# Mutating a nanobody against a regulatory protein

The target, a regulatory protein: MPSFKIDLSTAVVFVATAPEPKMVNKKTGERAVDRETNASLSTVGLLVSDEGEGNLYQVTVPETGLPEGLTPGMPVRVVGLKARDWENEFNGQKRHGISFRAVALTAGA

The starting nanobody, numbered sequentially rather than by an antibody scheme: QVQLVESGGGLVQAGGSLRLSCAASGSTFSIRFVGWYRQAPGKQRELVAAIILPSTIVYADSVKGRFTLSRDNAKNTVYLQMNSLKPEDTAVYYCNVYDEGDYWGQGTQVTVSS

A model of the two together, with the target as the first chain:
């Protein structure tokens, strides 16, 4: 599935919810990892304001790209944001969605 | 530093309304983000609504069309008008601001009975 680069040059981004570990299996504690780097992955809630419109996104970020101390309301810059559509089947039903992934977040105004 | 005072919580029947207030005092010059969060027993704290100054407002999907966030800059106060309340809206509601660190109020309980 192809991924698409997302242009945030006109956006302001804030942390909506602090990063949490992304799990493959919560019962075993198995963490999701980046297949290319083996870095553990986390998800972070981001509030993106662009041209007067705000949206909430859950974004996957390798932990090597997350600064310490991210808290709700903190402004951040997003490095390498990409979107990818996905499709699978769950309980006999086809599901579709868009996943978001970034290389890093940096603290900043 | 910033101090936050929440008010307006209480007990209300399903379908009813409440208005929460978050009054900010102290050094508020740099505040760009004001958020309302809620936490029900046994659940994680979740974003309900936020304003990015001067005027961008975002709502969680679960409250869109029922809750309205507004502000009164003269009073340094943000309001969350909650209409058509449901039992699943029962939670402690927290006001949050960010200004070189996060600041939280003590929370105000909202209980919606059926």

All structures and binding effects here, however plausible, are computed predictions rather than measurements.

## 1. Tyr59Leu/Asn96Asp

What does Tyr59Leu/Asn96Asp do to the starting design, our first reference?

Result: Predicted affinity falls. Binder position 59, in CDR2, makes no lasting target contact with either side chain. In CDR3, Asn96 grazes target Pro72, and Asp96 grazes both Pro72 and Gly73. A negative charge beside these uncharged residues may be costly, but such light contacts do not reveal which mutation is responsible.

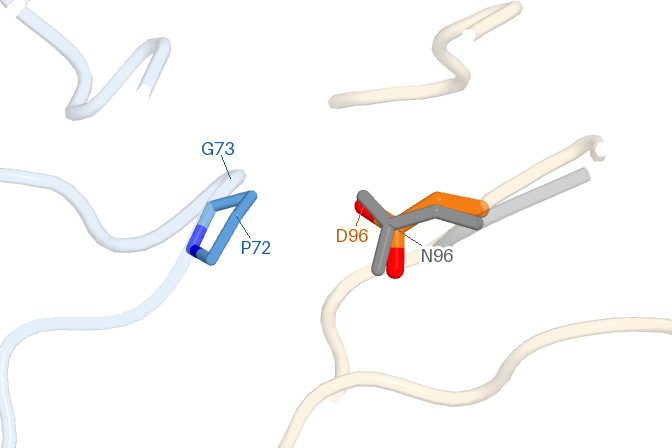
Asn96Asp near target Pro72 and Gly73, with the old side chain gray, the new one orange and target residues blue. Only one of the repeated predictions is pictured each time, with dashes for its possible hydrogen bonds; the text follows the consensus of the predictions, so the two can differ.

## 2. Arg32His/Thr56Ile

How does the reference respond to Arg32His/Thr56Ile, in CDR1 and CDR2?

Result: Predicted affinity falls sharply. In the reference, binder Arg32 rests against target Phe14, while binder Thr56 touches and hydrogen-bonds to target Ser49. The mutant cannot be placed reliably on the target. Isoleucine has no hydroxyl to offer the serine, a plausible cost, although the histidine may also contribute.

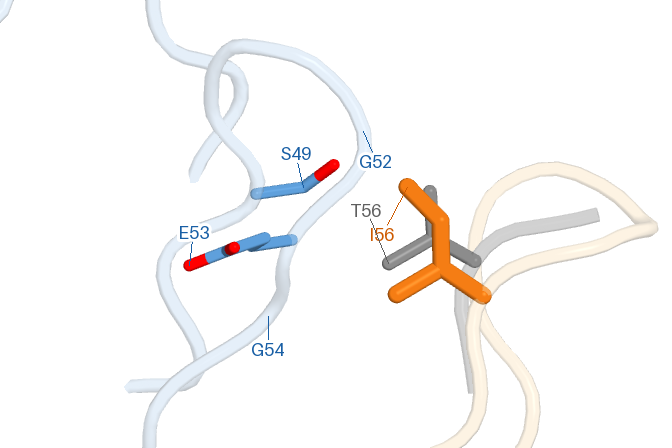
Thr56Ile beside target Ser49, Gly52, Glu53 and Gly54.

## 3. Ile52His

What follows from Ile52His, a single mutation in CDR2?

Result: There is a large fall in predicted affinity. Binder Ile52 lies against target Phe14 and Leu47, hydrophobic residues on the target's strands. With histidine, no dependable binding arrangement emerges. A polar ring is probably a poor substitute for an aliphatic side chain on this greasy surface.

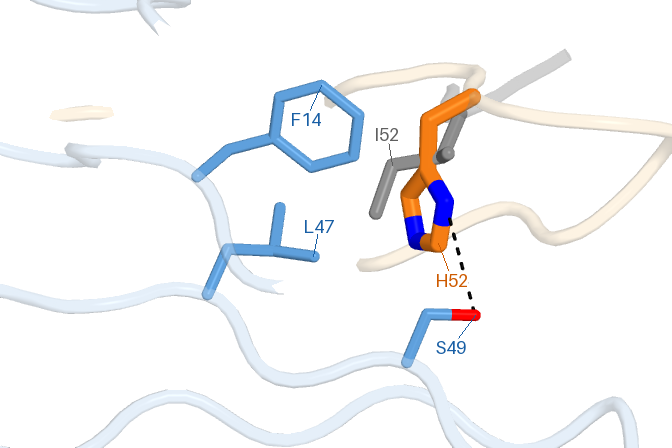
Ile52His with target Phe14, Leu47 and Ser49.

## 4. Tyr59Phe

Does removing a hydroxyl through Tyr59Phe change anything?

Result: Predicted affinity holds about level, and the reference keeps its tyrosine. Binder Tyr59 has no persistent partner on the target, and Phe59 only brushes target Leu56. The hydroxyl therefore seems to matter little to the interface.

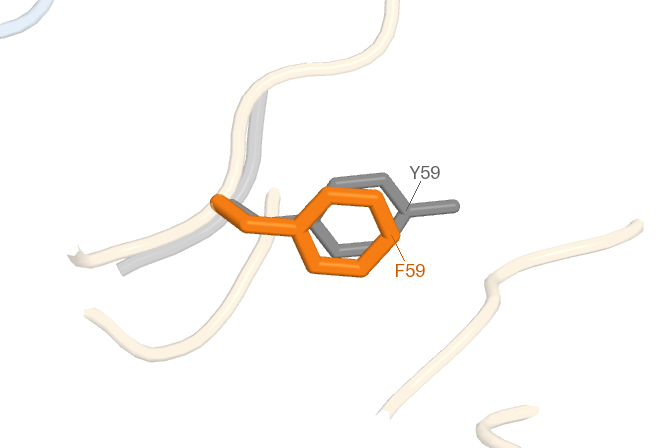
Tyr59Phe, with no target residue near enough to draw.

## 5. Phe33Pro

What happens when Phe33Pro puts a proline into CDR1?

Result: Predicted affinity falls steeply. The ring of binder Phe33 meets target Phe14, Leu47 and Gly73, whereas the proline design has no trustworthy placement. Proline cannot cover the same surface and also restricts the backbone, so lost packing and an altered loop are both reasonable explanations.

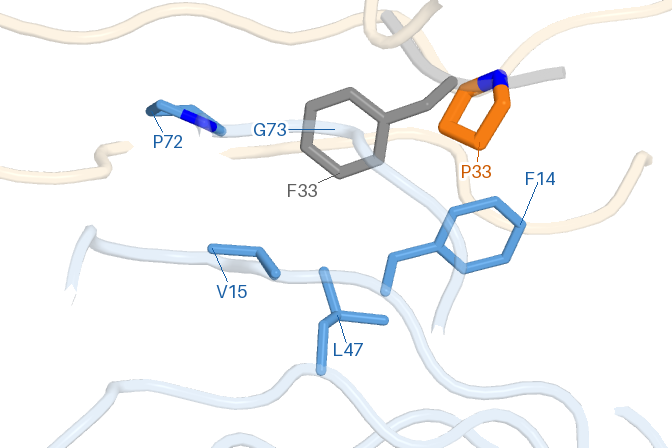
Phe33Pro overlaid on the reference pose, among target Phe14, Leu47, Pro72 and Gly73.

## 6. Arg32Gln/Thr56Val

How does the pair Arg32Gln/Thr56Val fare?

Result: Predicted affinity falls far below that of the reference. The modelled complex is too uncertain to show what replaces the contacts of binder Arg32 with target Phe14 and binder Thr56 with target Ser49. Valine is shaped much like threonine but has a methyl in place of the hydroxyl. That hints at a need for the hydrogen bond, though position 32 again changes alongside it.

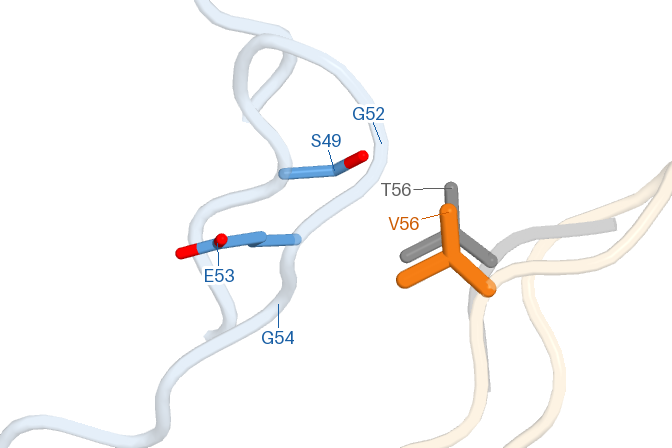
Thr56Val near target Ser49, Gly52, Glu53 and Gly54.

## 7. Ala50Leu

What is the effect of enlarging a CDR2 side chain with Ala50Leu?

Result: The mutation brings a steep fall in predicted affinity. Binder Ala50 only just reaches target Leu47, and the leucine design finds no convincing fit. A light contact need not mean spare room: the alanine may occupy a space too tight for more atoms.

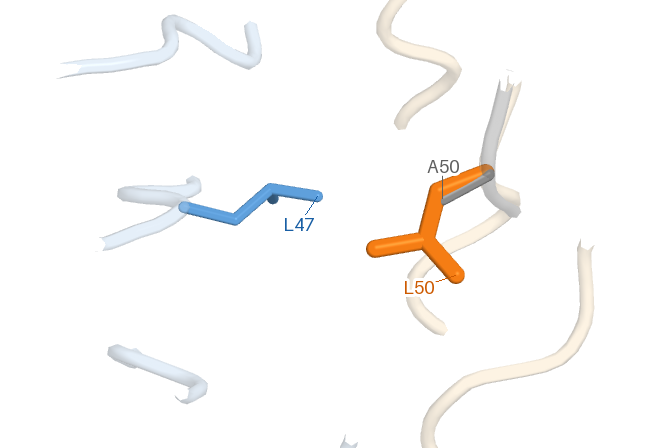
Ala50Leu superimposed on the reference pose, next to target Leu47.

## 8. Arg32Ile/Tyr98Leu

What comes of placing aliphatic residues in CDR1 and CDR3 with Arg32Ile/Tyr98Leu?

Result: Predicted affinity falls a long way. In the reference, binder Tyr98 lies across target Gly73, Met74 and Pro75, and binder Arg32 meets target Phe14. The mutant's position on the target is unresolved. Leucine may fail to replace the broad, flat tyrosine ring, but the effects of the two mutations cannot be separated.

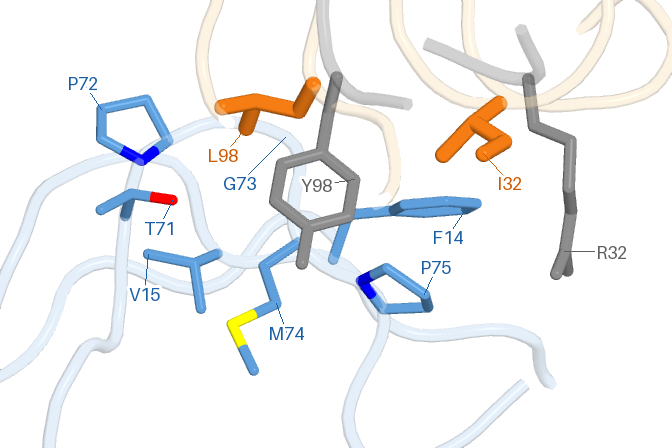
Arg32Ile/Tyr98Leu laid onto the reference pose, with target Phe14, Val15 and the stretch from Thr71 to Pro75.

## 9. Val58Asp

How does Val58Asp, which adds a negative charge to CDR2, affect the design?

Result: Predicted affinity falls heavily. Binder Val58 sits against target Leu47, Gly54 and Asn55, while the aspartate design yields no reliable complex. Pressing a carboxylate against the target's leucine would probably strip away its water without supplying a compensating charge.

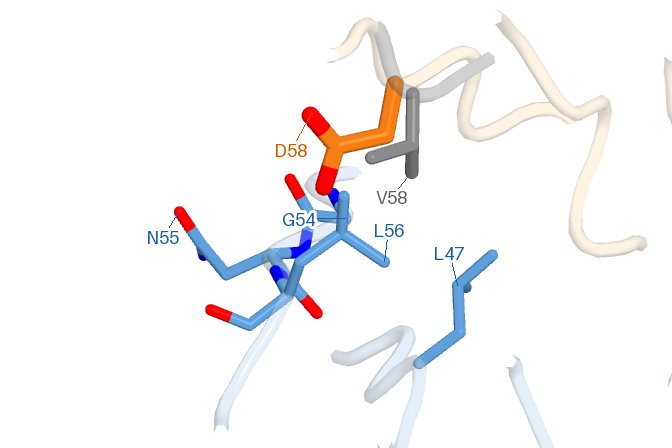
Val58Asp overlaid on the reference pose, beside target Leu47, Gly54, Asn55 and Leu56.

## 10. Phe33Tyr/Asp102Ser

What happens when Phe33Tyr/Asp102Ser brings hydroxyls into CDR1 and CDR3?

Result: Predicted affinity rises, and this design becomes the reference. Binder Tyr33 keeps the ring's contacts with target Phe14 and Gly73, though not with Leu47. Where binder Asp102 simply leans on target Thr71, Ser102 hydrogen-bonds to it and to the backbone of target Pro72. A small, neutral hydroxyl side chain may suit this target loop better than a carboxylate, but neither mutation is tested alone, so the gain belongs to the pair.

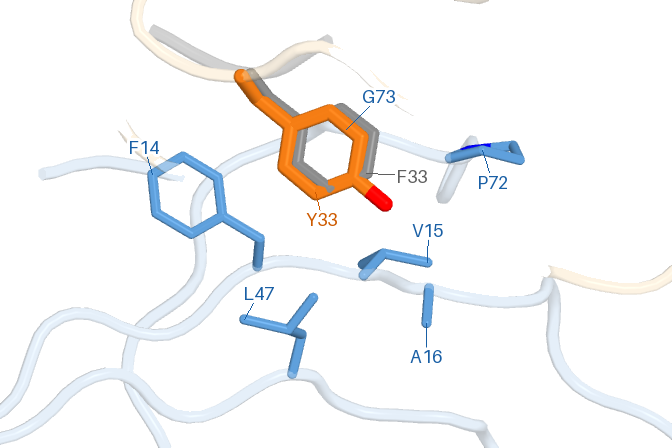
Phe33Tyr among target Phe14, Val15, Ala16, Leu47, Pro72 and Gly73.

## 11. Tyr33Lys/Val58Leu

How does Tyr33Lys/Val58Leu compare with the new reference?

Result: Its predicted affinity falls sharply. In the reference, binder Tyr33 covers target Phe14 and Gly73, and binder Val58 meets target Leu47, Gly54 and Asn55. The mutant's contacts cannot be assigned with confidence. Lysine replaces a flat ring with a flexible, charged chain, and leucine changes both bulk and branching. Either could upset the fit.

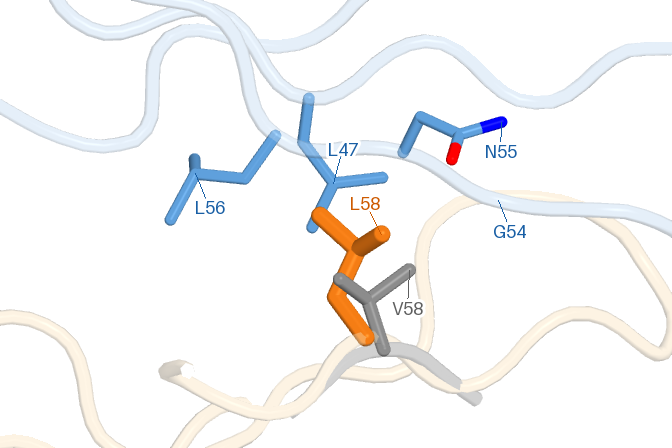
Val58Leu placed on the reference pose, with target Leu47, Gly54, Asn55 and Leu56.

## 12. Ala50Phe

What does an aromatic ring introduced by Ala50Phe do?

Result: A large fall in predicted affinity follows. Binder Phe50 presses on target Leu47, which Ala50 merely grazes, but binder Ser102 loses its hydrogen bond to target Thr71. Together with Ala50Leu, this suggests that bulk here disturbs the wider interface, even when it adds local contact.

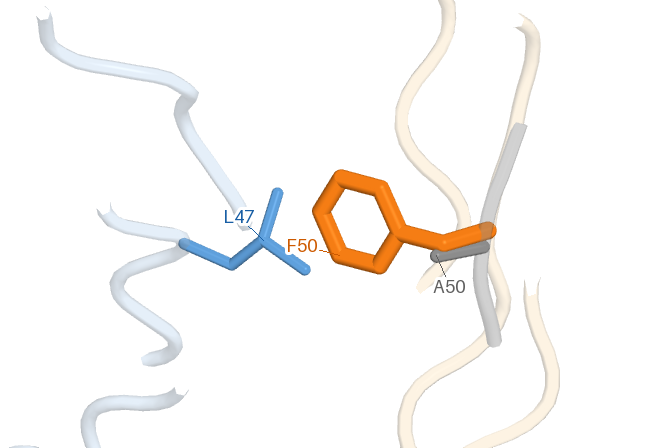
Ala50Phe next to target Leu47.

## 13. Ile52Met/Val58Ala

What if Ile52Met/Val58Ala lengthens one CDR2 side chain and shortens another?

Result: Predicted affinity is essentially unchanged, so the reference stays. Binder Met52 retains the contacts with target Phe14 and Leu47 and also reaches Ser49. Binder Ala58 keeps target Gly54 but gives up Leu47 and Asn55. Meanwhile, binder Tyr33 and the binder's own framework Leu47 both settle against target Leu47, so the gains and losses may cancel.

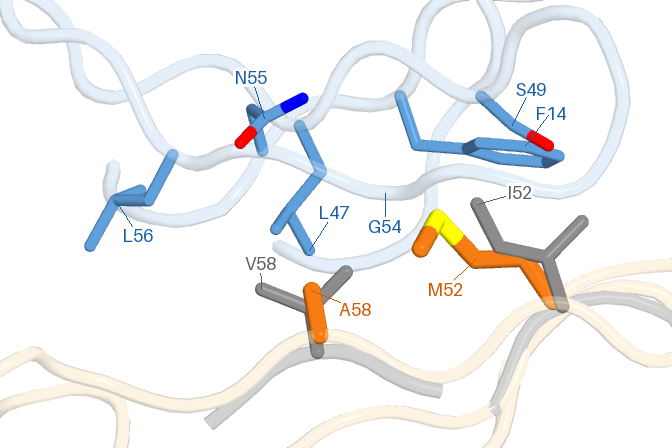
Ile52Met/Val58Ala with target Phe14, Leu47, Ser49, Gly54, Asn55 and Leu56.

## 14. Tyr33Arg

How does the design respond to a positive charge from Tyr33Arg?

Result: Predicted affinity falls steeply. Like the tyrosine, binder Arg33 contacts target Phe14 and Gly73, and it adds a hydrogen bond to the Gly73 backbone. Binder Tyr37 trades its hydrogen bond to the backbone of target Ala16 for backbone bonds to Val15 and Gly73, and binder Gln44 gains packing against target Glu20. However, binder Ile52 leaves target Phe14, and binder Thr56 loses its hydrogen bond to target Ser49. The new bonds apparently cannot repay the disruption to CDR2.

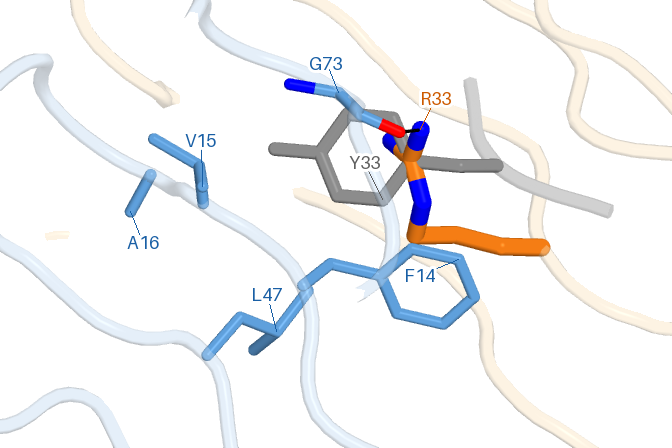
Tyr33Arg among target Phe14, Val15, Ala16, Leu47 and Gly73.

## 15. Ile52Val

What is the effect of trimming one carbon with Ile52Val?

Result: Predicted affinity rises, and Ile52Val joins Phe33Tyr/Asp102Ser in the reference. Binder Val52 still meets target Phe14 and Leu47. Elsewhere, binder Ser102 gains packing against target Thr71, while binder Val58 loses it with target Asn55. Valine preserves isoleucine's branched, nonpolar character, and its smaller size may let the two surfaces settle together more comfortably.

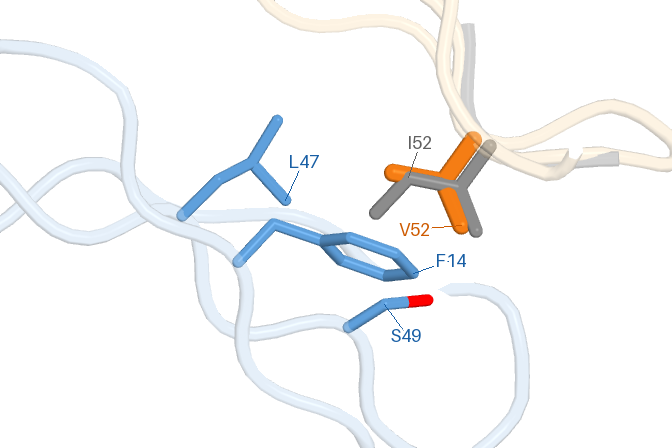
Ile52Val beside target Phe14, Leu47 and Ser49.

## 16. Arg32Gly/Val58Ile

Where does Arg32Gly/Val58Ile stand against this reference?

Result: Predicted affinity falls. Binder Arg32 now only skims target Val12, Phe14, Pro75 and Ala109, and Gly32 makes no sustained contact. Binder Ile58 keeps valine's contacts with target Leu47 and Gly54 but exchanges Leu56 for Asn55. Binder Ser102 also stops packing against target Thr71. A more flexible CDR1 or extra bulk at position 58 could be responsible.

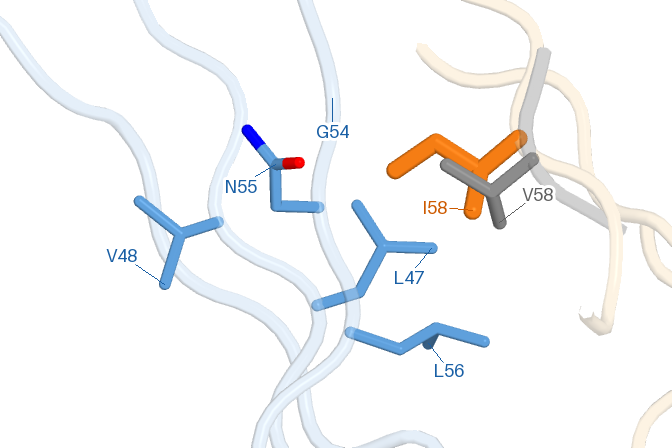
Val58Ile with target Leu47, Val48, Gly54, Asn55 and Leu56.

## 17. Ser55Thr

What does the extra methyl of Ser55Thr do in CDR2?

Result: Predicted affinity barely moves, and the mutation is not carried forward. Neither serine nor threonine at binder position 55 engages the target consistently. Packing between binder Ser102 and target Thr71 disappears here too, so that loss alone probably does not explain the previous design's fall.

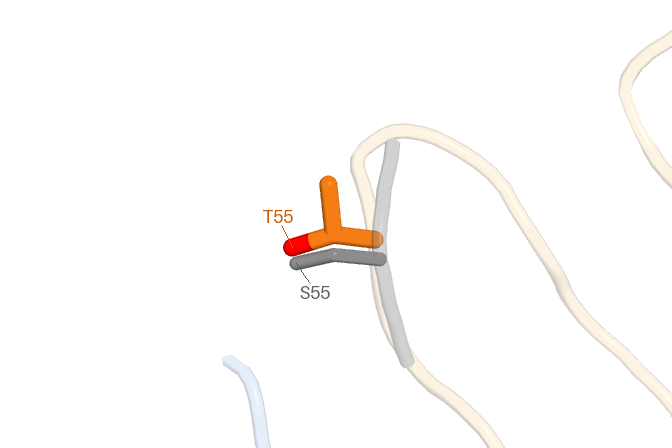
Ser55Thr, with no target residue close enough to show.

## 18. Arg32Gln/Val34Met

How does the CDR1 pair Arg32Gln/Val34Met fare?

Result: Predicted affinity stays about the same, and the reference is retained. Binder Gln32 lacks arginine's glancing contacts, and position 34 has no stable target contact before or after. Binder Thr56 no longer rests on target Glu53. Tolerance of Gln32 here points toward Thr56Val as the trouble in design 6, although the surrounding sequence differs.

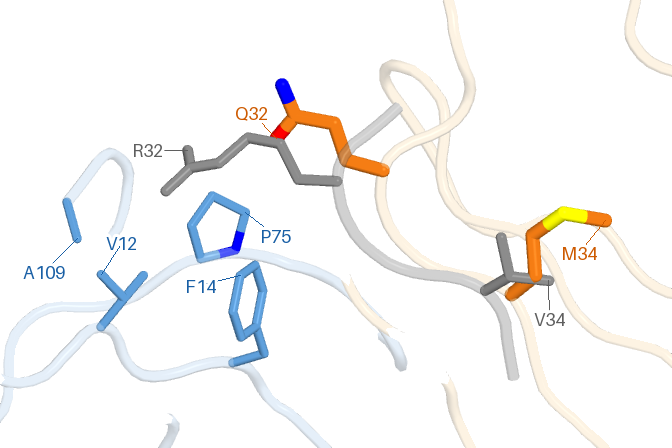
Arg32Gln/Val34Met with target Val12, Phe14, Pro75 and Ala109.

## The final design

The best design overall is design 15, which carries Phe33Tyr/Ile52Val/Asp102Ser. Its predicted affinity is far above that of the starting nanobody, and its interface is modelled with moderate confidence.

Its sequence: QVQLVESGGGLVQAGGSLRLSCAASGSTFSIRYVGWYRQAPGKQRELVAAIVLPSTIVYADSVKGRFTLSRDNAKNTVYLQMNSLKPEDTAVYYCNVYDEGSYWGQGTQVTVSS

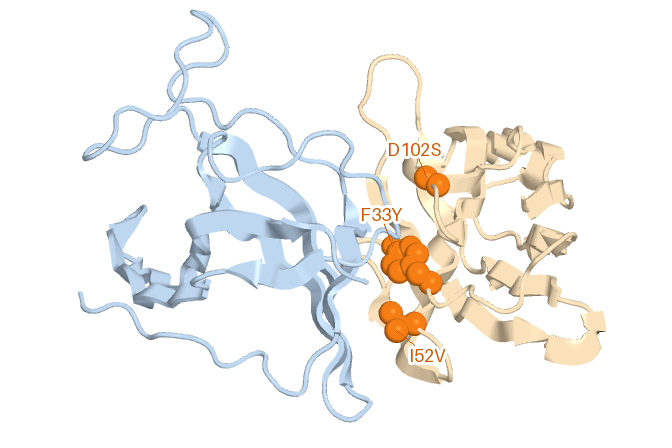
The whole final complex, with the target pale blue, the binder pale orange and the side chains of Phe33Tyr/Ile52Val/Asp102Ser as orange spheres.

## What this target wants from a binder

The predictions favor closely fitting, uncharged side chains over target Phe14 and Leu47. That means an aromatic ring at binder position 33, a compact aliphatic residue at 52, where valine does best, and a small alanine at 50. Valine also suits binder position 58, although alanine is tolerated alongside Met52.

Around this patch, the predictions favor small hydroxyl side chains: binder Thr56 hydrogen-bonding to target Ser49, and binder Ser102 beside target Thr71, whose benefit is seen only together with Tyr33. Binder Tyr98 spans target Gly73 to Pro75 and appears worth keeping. The binder's framework also carries part of the interface, through positions not varied here: Tyr37 hydrogen-bonds to the backbone of target Ala16, Tyr37 and Trp104 meet target Pro72, and binder Leu47 meets target Leu56.

On the binder, the predictions argue against bulk at 50, histidine at 52, aspartate at 58, and proline or a positive charge at 33. Less directly, they discourage removing the hydroxyl at 56. Conservative mutations at 55 and 59, which hardly engage the target, are expected to make little difference.